# Fitting an antibody to a helical face of HPF

How does an antibody grip a surface where aromatic rings, polar amides and charges of both signs lie side by side? The rings invite close packing, while any polar group buried along with them needs a partner to replace water. This is the problem posed by a mostly helical site on a betaproteobacterial ribosome hibernation-promoting factor of the HPF/YfiA family. The structures below, and every gain, loss or tie, are computed estimates rather than measurements.

Target sequence: MMQLDIQTNGFSITEGIRHYTTQRMQFALDRNDGQIIHARVSLADINGPRGGIDKRCQINLALVGQNNIVIEDTEADLYVAIDRASGRCERTLVRRLERLRQHSHDSATIKLADEE

Starting antibody Fv: VH: DVQLQESGPSLVKPSQTLSLTCSVTGDSISKRYWSWIRKFPGNRLEYMGYVQSNGSTYYNPSLKSRISITRDTSKNQYYLDLNSVTTEDTATYYCANWILRYWGQGTLVTVSA VL: DIVLTQSPATLSVTPGNSVSLSCRASQSITLALHWYQQKSHESPRLLIKFVKSLLSGIPSRFSGSGSGTDFTLSINSVETEDFGMYFCQQGYTENKTFGGGTKLEIK

Folding the sequences together gives this model.
């Protein structure tokens, strides 16, 4: 069962940010949950009380039998960081799963070390 | 792929409960959030609510006193109950996943005496 | 509730010409705007998520733009299978809402 964990560092998450992050991640992971053990989204304000312009979104997907996908994006606006990180996460996940499908179709070994 | 199919009566009398079933294939309903949406005559779409993987629900405030969304994970089905219907509840009813990516074909329910 | 106002209500076009459909939100919804197509007797089909991201299998003649409150769906060189209803939908709030739709019809 896929689990989504949203963590914050350096600020309090609003329900709006939580809902938006959840929606972005559900679209990004959509039909691929069978390959995902869990997803973690870490949101941070790097500059803290100085009115920082650096909002970081880090996404860590733990995959079955593979290395994690780790995406990080830092922007002045937290929603933009979430948008870009989740978009890259989706594209990376799709490419990785497509490579696995090709290797499985060819009766390839379980070794998925980046031979691509 | 995920497929959804609505089933239930096409005619319901005023003051009765409208009850619909959504059958899901290609995914486990216990892992996802699942929605009901309706489309009125005149092409107005209304989001009705959803049920979470843990059984918790969200309902459109305009329907909150009349709506119930439940599930049966052993049958891979979830349900809509809309109480005390009037002719204004005549609509095509759709089941869909939470992000509204996968939709059923829709079922027209007419509320008439 | 967030109101989405679509315009025009009906758009008549000769196949081969290009069109743009407008969706305006009553408050900022950031990029949480999605576009659906619905043909007669069919369920809605998601075309574009988050303003501009095309779903797999959607022709590249479809594109989206905008942010905040003002959004556009563009169809370059309309084909006969493109006629039908188009709805925008906001996912910014838990109580999702839809626009009133634009009917795209043959001129």
């Amino acid at each position: 069962m896929m689990q989504l964990d949203i963590q914050t560092n350096g600020f309090s998450i609003t329900e709006g940010i939580r809902h938006y992050t959840t929606q972005r991640m559900q679209f990004a992971l959509d039909r691929n949950d069978g390959q995902i053990i869990h997803a973690r989204v870490s949101l941070a304000d790097i500059n803290g009380p100085r009115g920082g312009i650096d909002k970081r979104c880090q996404i860590n997907l733990a995959l079955v039998g593979q290395n994690n996908i780790v995406i990080e994006d830092t922007e002045a606006d937290l929603y933009v960081a979430i948008d870009r990180a989740s978009g890259r996460c989706e594209r990376t996940l799709v490419r990785r799963l497509e490579r696995l499908r090709q290797h499985s179709h060819d009766s390839a070994t379980i070794k998925l070390a980046d031979e691509e | 792929d995920v497929q959804l199919q609505e089933s239930g009566p096409s005619l319901v009398k005023p003051s009765q409960t409208l009850s619909l079933t959504c059958s899901v294939t290609g995914d486990s309903i216990s892992k996802r959030y699942w929605s009901w949406i309706r489309k009125f005559p005149g092409n107005r779409l209304e989001y009705m609510g959803y049920v979470q993987s843990n059984g918790s629900t969200y309902y459109n405030p305009s329907l909150k006193s009349r709506i119930s969304i439940t599930r049966d994970t052993s049958k891979n089905q979830y349900y809509l109950d809309l109480n005390s219907v009037t002719t204004e509840d005549t609509a095509t009813y759709y089941c869909a996943n939470w992000i509204l990516r996968y939709w059923g074909q829709g079922t027209l329910v007419t509320v008439s005496a | 509730d967030i109101v989405l106002t679509q315009s025009p209500a009906t758009l008549s076009v000769t196949p081969g010409n290009s069109v743009s459909l407008s969706c305006r939100a009553s408050q900022s919804i950031t990029l949480a705007l999605h576009w659906y197509q619905q043909k007669s007797h069919e369920s809605p089909r998601l075309l574009i998520k988050f303003v501009k991201s095309l779903l797999s299998g959607i022709p590249s003649r479809f594109s989206g733009s905008g942010s905040g409150t003002d959004f556009t769906l563009s169809i370059n060189s309309v084909e006969t299978e493109d006629f039908g209803m188009y709805f925008c939908q906001q996912g910014y709030t838990e109580n999702k809402t839809f626009g009133g739709g634009t009917k795209l019809e043959i001129k």

H: and L: mark the binder's heavy and light chains, and unprefixed residues belong to the target. Numbering is sequential along each chain and follows no antibody scheme.

In the starting model, the heavy chain's CDR-H3 loop lies against a helix carrying His19, Gln23, Gln26 and Phe27. The light chain shares that helix and also reaches Tyr79, Asp83 and Glu90. Each trial is compared with the parent sequence, meaning the best design so far, and its edits are discarded unless they improve on it.

## Trial 1

In which direction does H:p.Ser30Ala + H:p.Ile99Leu shift affinity? Downward, the prediction says.

H:Ser30 in CDR-H1 only grazes Met1, and alanine makes no lasting contact. In CDR-H3, leucine packs on Gln26 and Phe27 as isoleucine does. Nearby, L:Phe50 gains Tyr20 while L:His34 loses Phe27. The different branching may disturb the fit around Phe27, but the two edits cannot be separated.

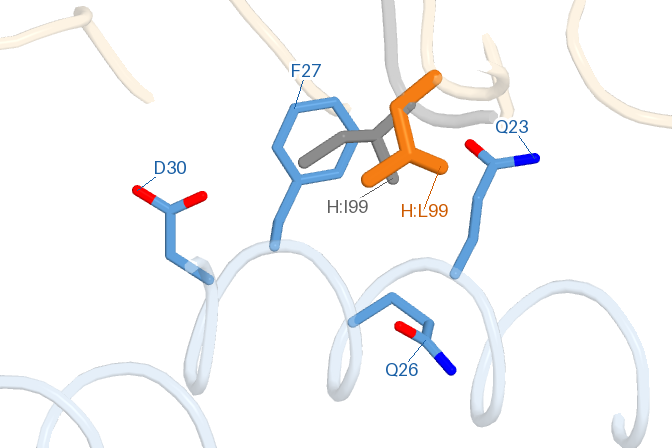
H:p.Ile99Leu beside Gln26 and Phe27, with the old side chain gray, the new one orange and target residues blue. The close-ups each come from a single predicted structure, whose polar contacts are dashed; a bond that most other predictions lack is treated as absent in the text.

## Trial 2

Would the binder hold the target more firmly with H:p.Arg32Tyr? No, it is predicted to hold less firmly.

H:Arg32 in CDR-H1 packs against Asp33 and forms a salt bridge with it. Tyrosine keeps the packing and offers a hydrogen bond, but a neutral hydroxyl is probably a poorer match for this carboxylate than a positive charge.

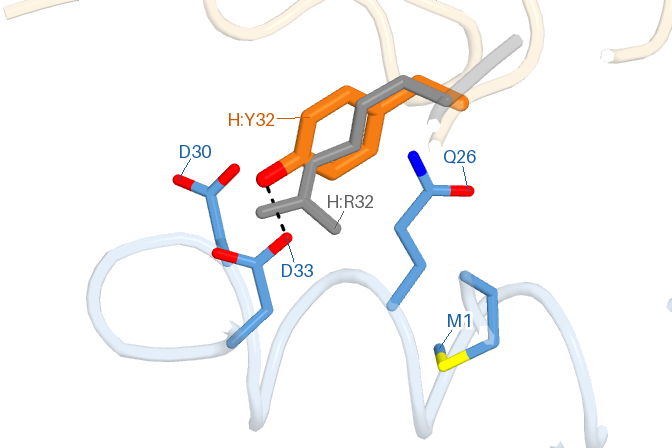
H:p.Arg32Tyr with Met1, Gln26, Asp30 and Asp33.

## Trial 3

Is binding increased, decreased or unchanged by H:p.Trp98Asn + L:p.Gly91His? Predicted binding decreases sharply.

The broad ring of H:Trp98 in CDR-H3 covers His19, Thr22, Gln23 and Gln26, whereas asparagine only hydrogen-bonds to Gln26. In CDR-L3, histidine packs on Tyr20 and Phe27 but gives up the backbone hydrogen bonds from L:Gly91 to His19 and Gln23. Gln23 also loses L:His34 and L:Phe50, and new contacts at Thr22 and Asp83 apparently cannot compensate.

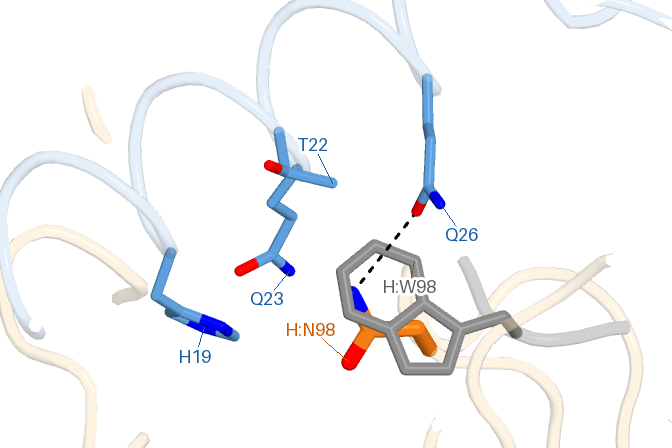
H:p.Trp98Asn with His19, Thr22, Gln23 and Gln26.

## Trial 4

Which way does affinity move with L:p.Ala32Thr + L:p.Gly91Pro? Steeply downward in the prediction, with no reliable placement of the binder.

In the parent sequence, L:Ala32 in CDR-L1 touches Tyr20, and L:Gly91 bonds through its backbone. Threonine needs more room, while proline restricts the backbone and lacks an amide hydrogen. Either could spoil the approach, although the new contacts are unknown.

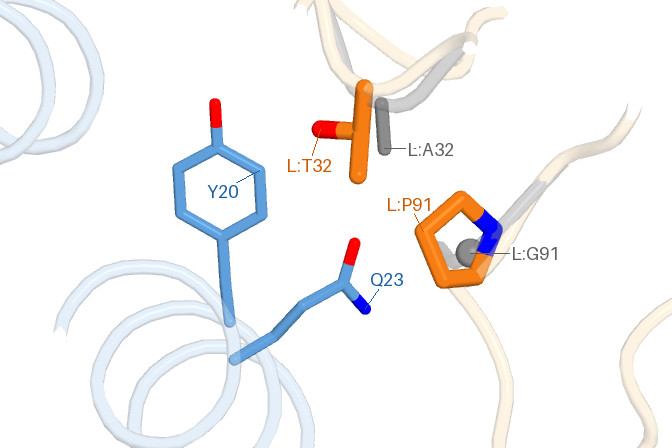
L:p.Ala32Thr + L:p.Gly91Pro near Tyr20 and Gln23, laid onto the parent sequence's pose.

## Trial 5

Would H:p.Tyr33Glu + L:p.His34Arg give a firmer hold? No, the predicted hold is far weaker, and the binding geometry is uncertain.

H:Tyr33 in CDR-H1 merely brushes Gln26. L:His34 in CDR-L1 hydrogen-bonds to Gln23 and packs on Phe27. Both edits put charges beside neutral target residues, where they may lose water without finding a partner.

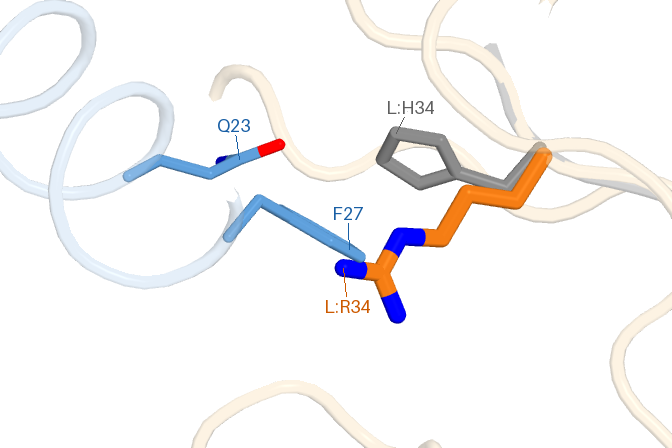
L:p.His34Arg near Gln23 and Phe27, laid onto the parent sequence's pose.

## Trial 6

Does H:p.Ile99Val + L:p.Phe50Tyr increase binding, decrease it or leave it alone? It greatly decreases predicted binding, and no trustworthy pose emerges.

H:Ile99 and the CDR-L2 residue L:Phe50 both rest on Phe27, with the latter also covering Gln23 and Arg24. Valine removes a carbon from this cluster and tyrosine adds a hydroxyl. Such small changes may matter in a close fit, but their shares are unresolved.

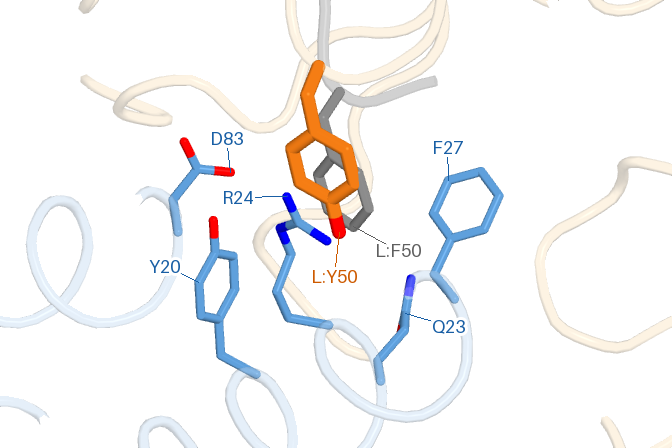
L:p.Phe50Tyr with Tyr20, Gln23, Arg24, Phe27 and Asp83.

## Trial 7

Where does H:p.Trp98Ser + L:p.Glu94Leu take affinity? Downward; it likely drops.

Leucine in CDR-L3 packs on His19 as glutamate does. Serine, like asparagine earlier, trades tryptophan's broad coverage for a hydrogen bond to Gln26. H:Tyr33 picks up Thr22, but Gln23 again loses L:His34 and L:Phe50, and L:Gly91 loses its bond to His19. The recurring pattern suggests that tryptophan also steadies neighboring contacts, though neither trial isolates it.

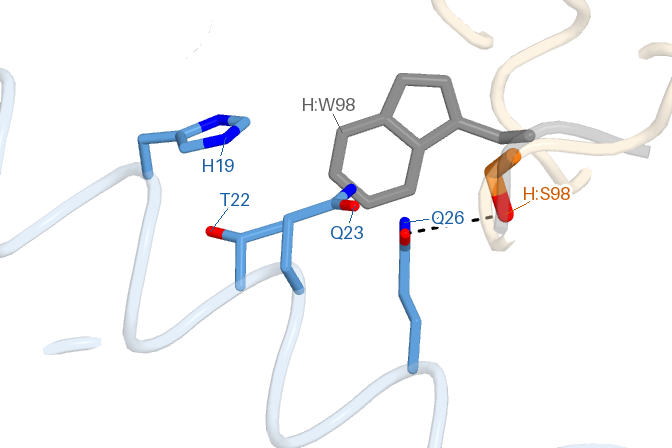
H:p.Trp98Ser with His19, Thr22, Gln23 and Gln26.

## Trial 8

With L:p.Tyr92Phe, would the binder hold on more firmly? Yes, the predicted hold is firmer, and this variant becomes the parent sequence.

L:Tyr92 in CDR-L3 packs on Tyr79. Phenylalanine only skims His19, Tyr20, Gln23 and Tyr79, and L:Glu94 stops packing on His19, so the contacts do not explain the gain. Shedding a hydroxyl with no target partner may make the ring easier to bury.

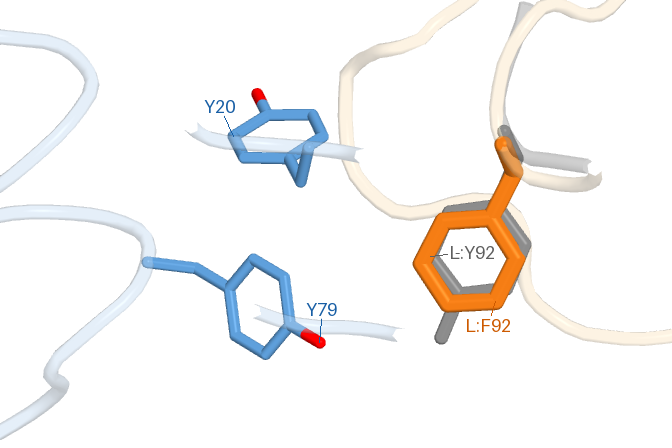
L:p.Tyr92Phe with Tyr20 and Tyr79.

## Trial 9

How would you classify H:p.Ile99Gln + L:p.Phe92Tyr: a gain, a loss or neither? It is a large predicted loss, without a dependable pose.

One edit restores the hydroxyl to the lightly touching L:Phe92, undoing the previous gain. The other puts a polar amide where H:Ile99 meets Gln26 and Phe27. Since the starting design docks with L:Tyr92, glutamine is the likelier source of the uncertain pose.

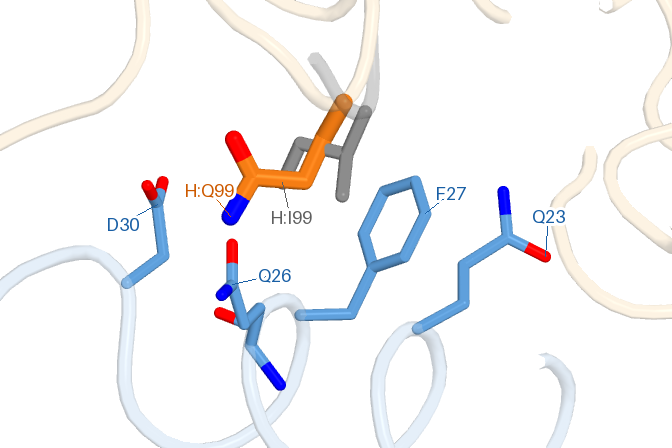
H:p.Ile99Gln with Gln23, Gln26, Phe27 and Asp30.

## Trial 10

In which direction does L:p.Ala32Asp + L:p.Thr93Pro push affinity? Far downward, by the model's estimate.

Aspartate keeps alanine's packing on Tyr20 and adds a hydrogen bond to Gln23. Proline in CDR-L3 grazes His19 much as threonine does. Elsewhere, L:Thr30 gains Tyr20, H:Lys31 loses Met1, and L:Glu94 approaches the like-charged Glu15. A partly buried carboxylate, a stiffened loop or that repulsion could outweigh the new bond.

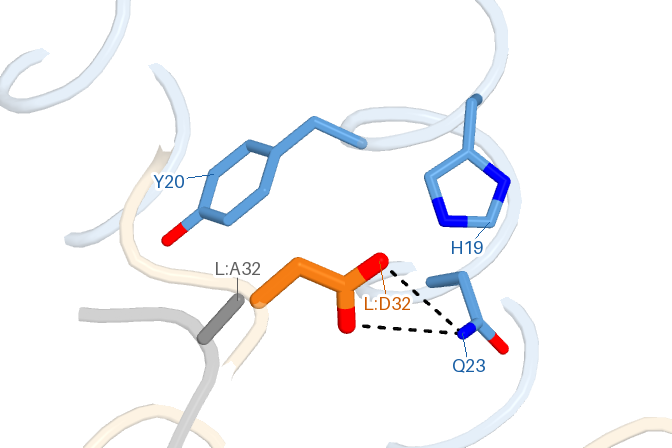
L:p.Ala32Asp with His19, Tyr20 and Gln23.

## Trial 11

Would L:p.Phe50Tyr on its own tighten the hold? No, it is expected to loosen it.

L:Phe50 now packs on Tyr20, Gln23, Arg24 and Phe27. Tyrosine adds a hydrogen bond to the Arg24 backbone but loses Gln23. L:His34 also loses its bond to Gln23, and H:Tyr102 lets go of Asp30. Accommodating the hydroxyl seems to cost more than its bond returns.

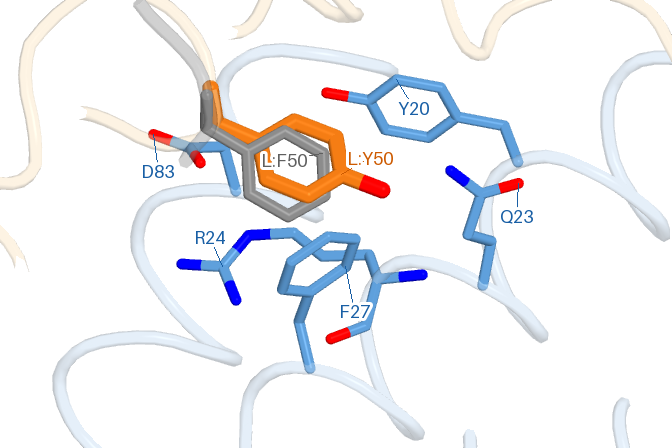
L:p.Phe50Tyr with Tyr20, Gln23, Arg24, Phe27 and Asp83.

## Trial 12

Is binding stronger, weaker or the same with H:p.Tyr33Thr + L:p.Phe50Gln? It is predicted to be much weaker, with no convincing placement on the target.

Both edits remove aromatic rings. H:Tyr33 hardly reaches Gln26, while L:Phe50 spans the helix from Tyr20 to Phe27. A flexible amide probably covers that stretch poorly, though threonine could also contribute by changing the support for nearby loops.

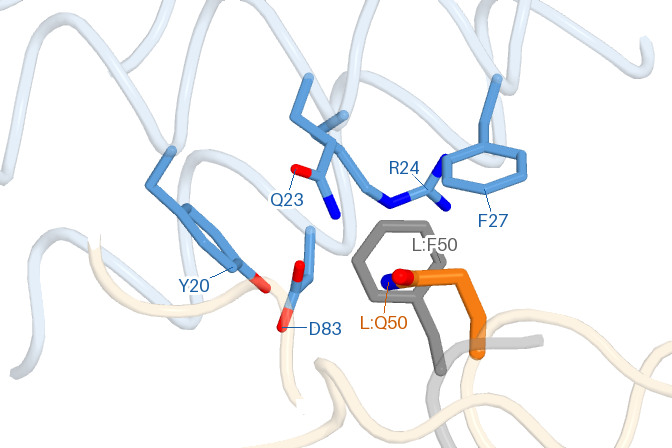
L:p.Phe50Gln with Tyr20, Gln23, Arg24, Phe27 and Asp83.

## Trial 13

Which way does H:p.Arg101Lys + L:p.Leu31Ser move affinity? Upward; it likely rises, and both edits enter the parent sequence.

H:Arg101 in CDR-H3 forms a salt bridge with Asp30 but sits near the positive Arg31. Lysine keeps the bridge, adds packing on Asp30 and avoids that close approach. In CDR-L1, serine replaces leucine's packing on Asp83 with hydrogen bonds to Asp83 and Tyr20. Both changes make chemical sense, and either or both may account for the gain.

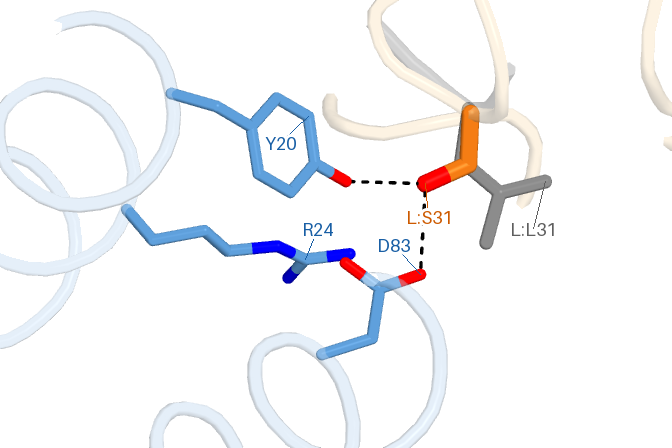
L:p.Leu31Ser with Tyr20, Arg24 and Asp83.

## Trial 14

Would the binder grip more firmly with L:p.Thr30Arg + L:p.Ala32Gly? Yes, the modelled grip is firmer, and both edits are carried forward.

Arginine in CDR-L1 keeps threonine's packing on Tyr79 and reaches Asp77 for a salt bridge. Glycine has only slight contact with Tyr20, which L:Phe92 now packs against. The hydrogen bonds from L:Ser31 to Tyr20 and from L:His34 to Gln23 disappear. The added charge pairing and the freed space plausibly outweigh these losses.

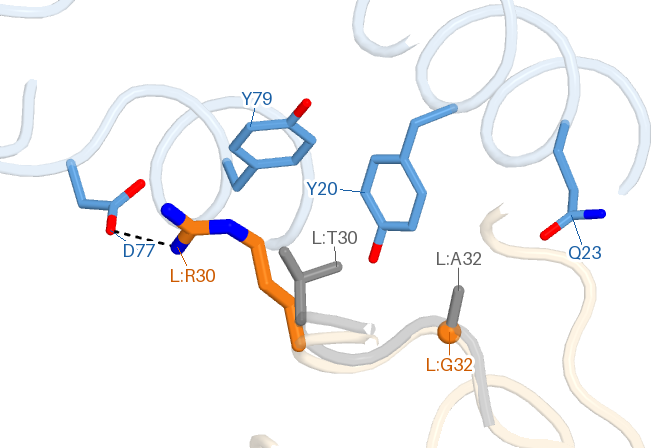
L:p.Thr30Arg + L:p.Ala32Gly with Tyr20, Gln23, Asp77 and Tyr79.

## Trial 15

Does H:p.Ile99Ser + H:p.Tyr102Phe raise binding, lower it or leave it level? It lowers predicted binding substantially.

Serine still touches Phe27 but loses isoleucine's packing on Gln26. Further along CDR-H3, phenylalanine gives up tyrosine's hydrogen bond to Asp30 and rests on Arg31, while L:Glu94 regains His19. Thinner packing, the missing bond or both could be responsible.

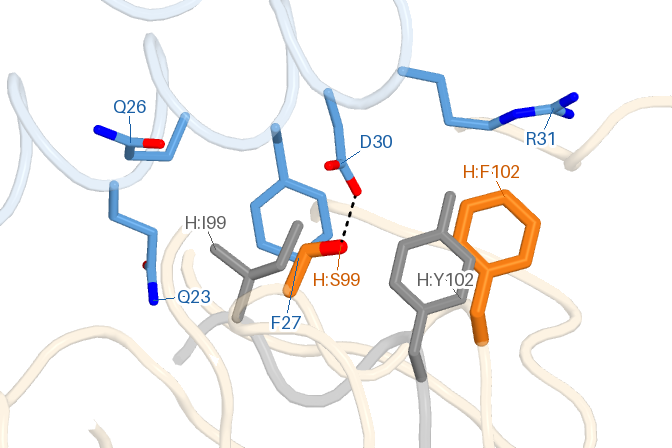
H:p.Ile99Ser + H:p.Tyr102Phe with Gln23, Gln26, Phe27, Asp30 and Arg31.

## Trial 16

In which direction does H:p.Tyr102Phe + L:p.Lys96Arg shift affinity? In neither; it is likely about unchanged, so the parent sequence stays.

Phenylalanine again loses the Asp30 hydrogen bond, now just brushing that residue. In CDR-L3, lysine grazes Gln23, and arginine grazes His19 as well. L:His34 recovers its bond to Gln23, while L:Glu94 nears Glu15. Unless arginine masks a penalty, this points to H:p.Ile99Ser as the main cost in trial 15.

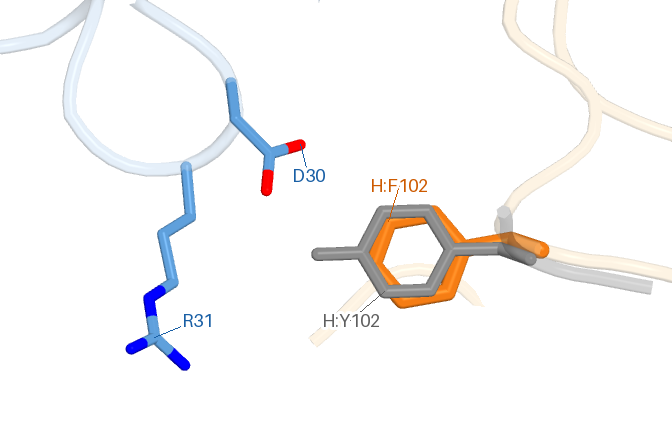
H:p.Tyr102Phe with Asp30 and Arg31.

## Trial 17

Would H:p.Tyr102Arg + L:p.Phe50Met make the hold firmer? No, the computed hold is weaker.

Arginine replaces tyrosine's bond to Asp30 with only a glancing contact, and H:Asp1 loses its salt bridge with Arg31. Methionine retains Tyr20, Arg24 and Phe27 but misses Gln23, perhaps because it lacks a flat ring. H:Ile99 gains Asp30 and L:His34 bonds to Gln23, apparently without making up the difference.

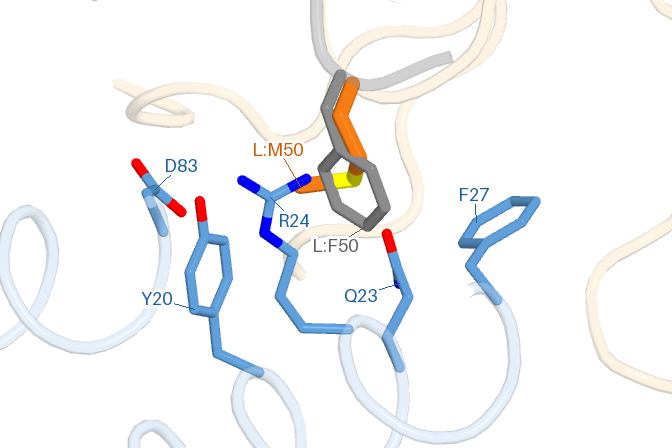
L:p.Phe50Met with Tyr20, Gln23, Arg24, Phe27 and Asp83.

## What this target wants from a binder

The best design comes from trial 14 and carries H:p.Arg101Lys + L:p.Thr30Arg + L:p.Leu31Ser + L:p.Ala32Gly + L:p.Tyr92Phe. It is predicted to bind far better than the starting design, with a confidently modelled interface.

Final sequence: VH: DVQLQESGPSLVKPSQTLSLTCSVTGDSISKRYWSWIRKFPGNRLEYMGYVQSNGSTYYNPSLKSRISITRDTSKNQYYLDLNSVTTEDTATYYCANWILKYWGQGTLVTVSA VL: DIVLTQSPATLSVTPGNSVSLSCRASQSIRSGLHWYQQKSHESPRLLIKFVKSLLSGIPSRFSGSGSGTDFTLSINSVETEDFGMYFCQQGFTENKTFGGGTKLEIK

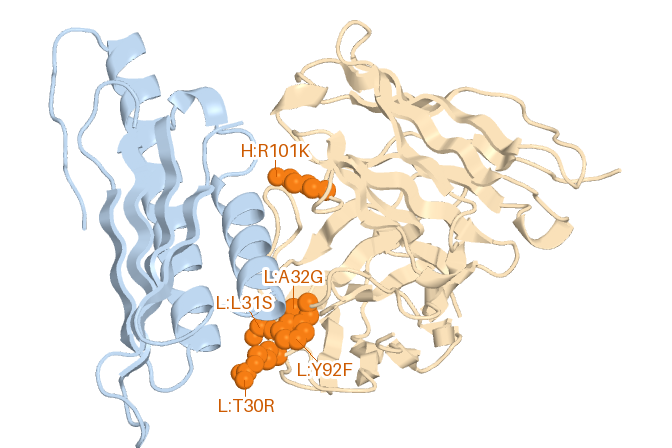
The final complex, with the target pale blue, the binder pale orange and side chains that differ from the start as orange spheres.

Across the helix from His19 to Phe27, the predictions favor closely fitted hydrophobic side chains: H:Trp98, H:Ile99 and L:Phe50, with L:Phe92 against Tyr20 and Tyr79. L:His34 adds packing on Phe27. The favored design has small residues at L:31 and L:32, and L:Gly91 and L:Thr93 hydrogen-bond to the helix through their backbones.

Around this center, the predictions favor complementary charges. L:Arg30 meets Asp77, H:Lys101 meets Asp30, H:Arg32 meets Asp33, L:Lys49 meets Glu90, and H:Asp1 meets Arg31. The hydroxyl of H:Tyr102 appears negotiable.

The predictions argue against hydroxyls on the rings at L:50 and L:92, and against losing the charge at H:32. From paired edits, they more tentatively discourage shrinking H:Trp98, replacing H:Ile99, enlarging L:32 or L:91, and placing charges in the neutral center. On this surface, a new hydrogen bond is a poor trade when it displaces well-fitted packing.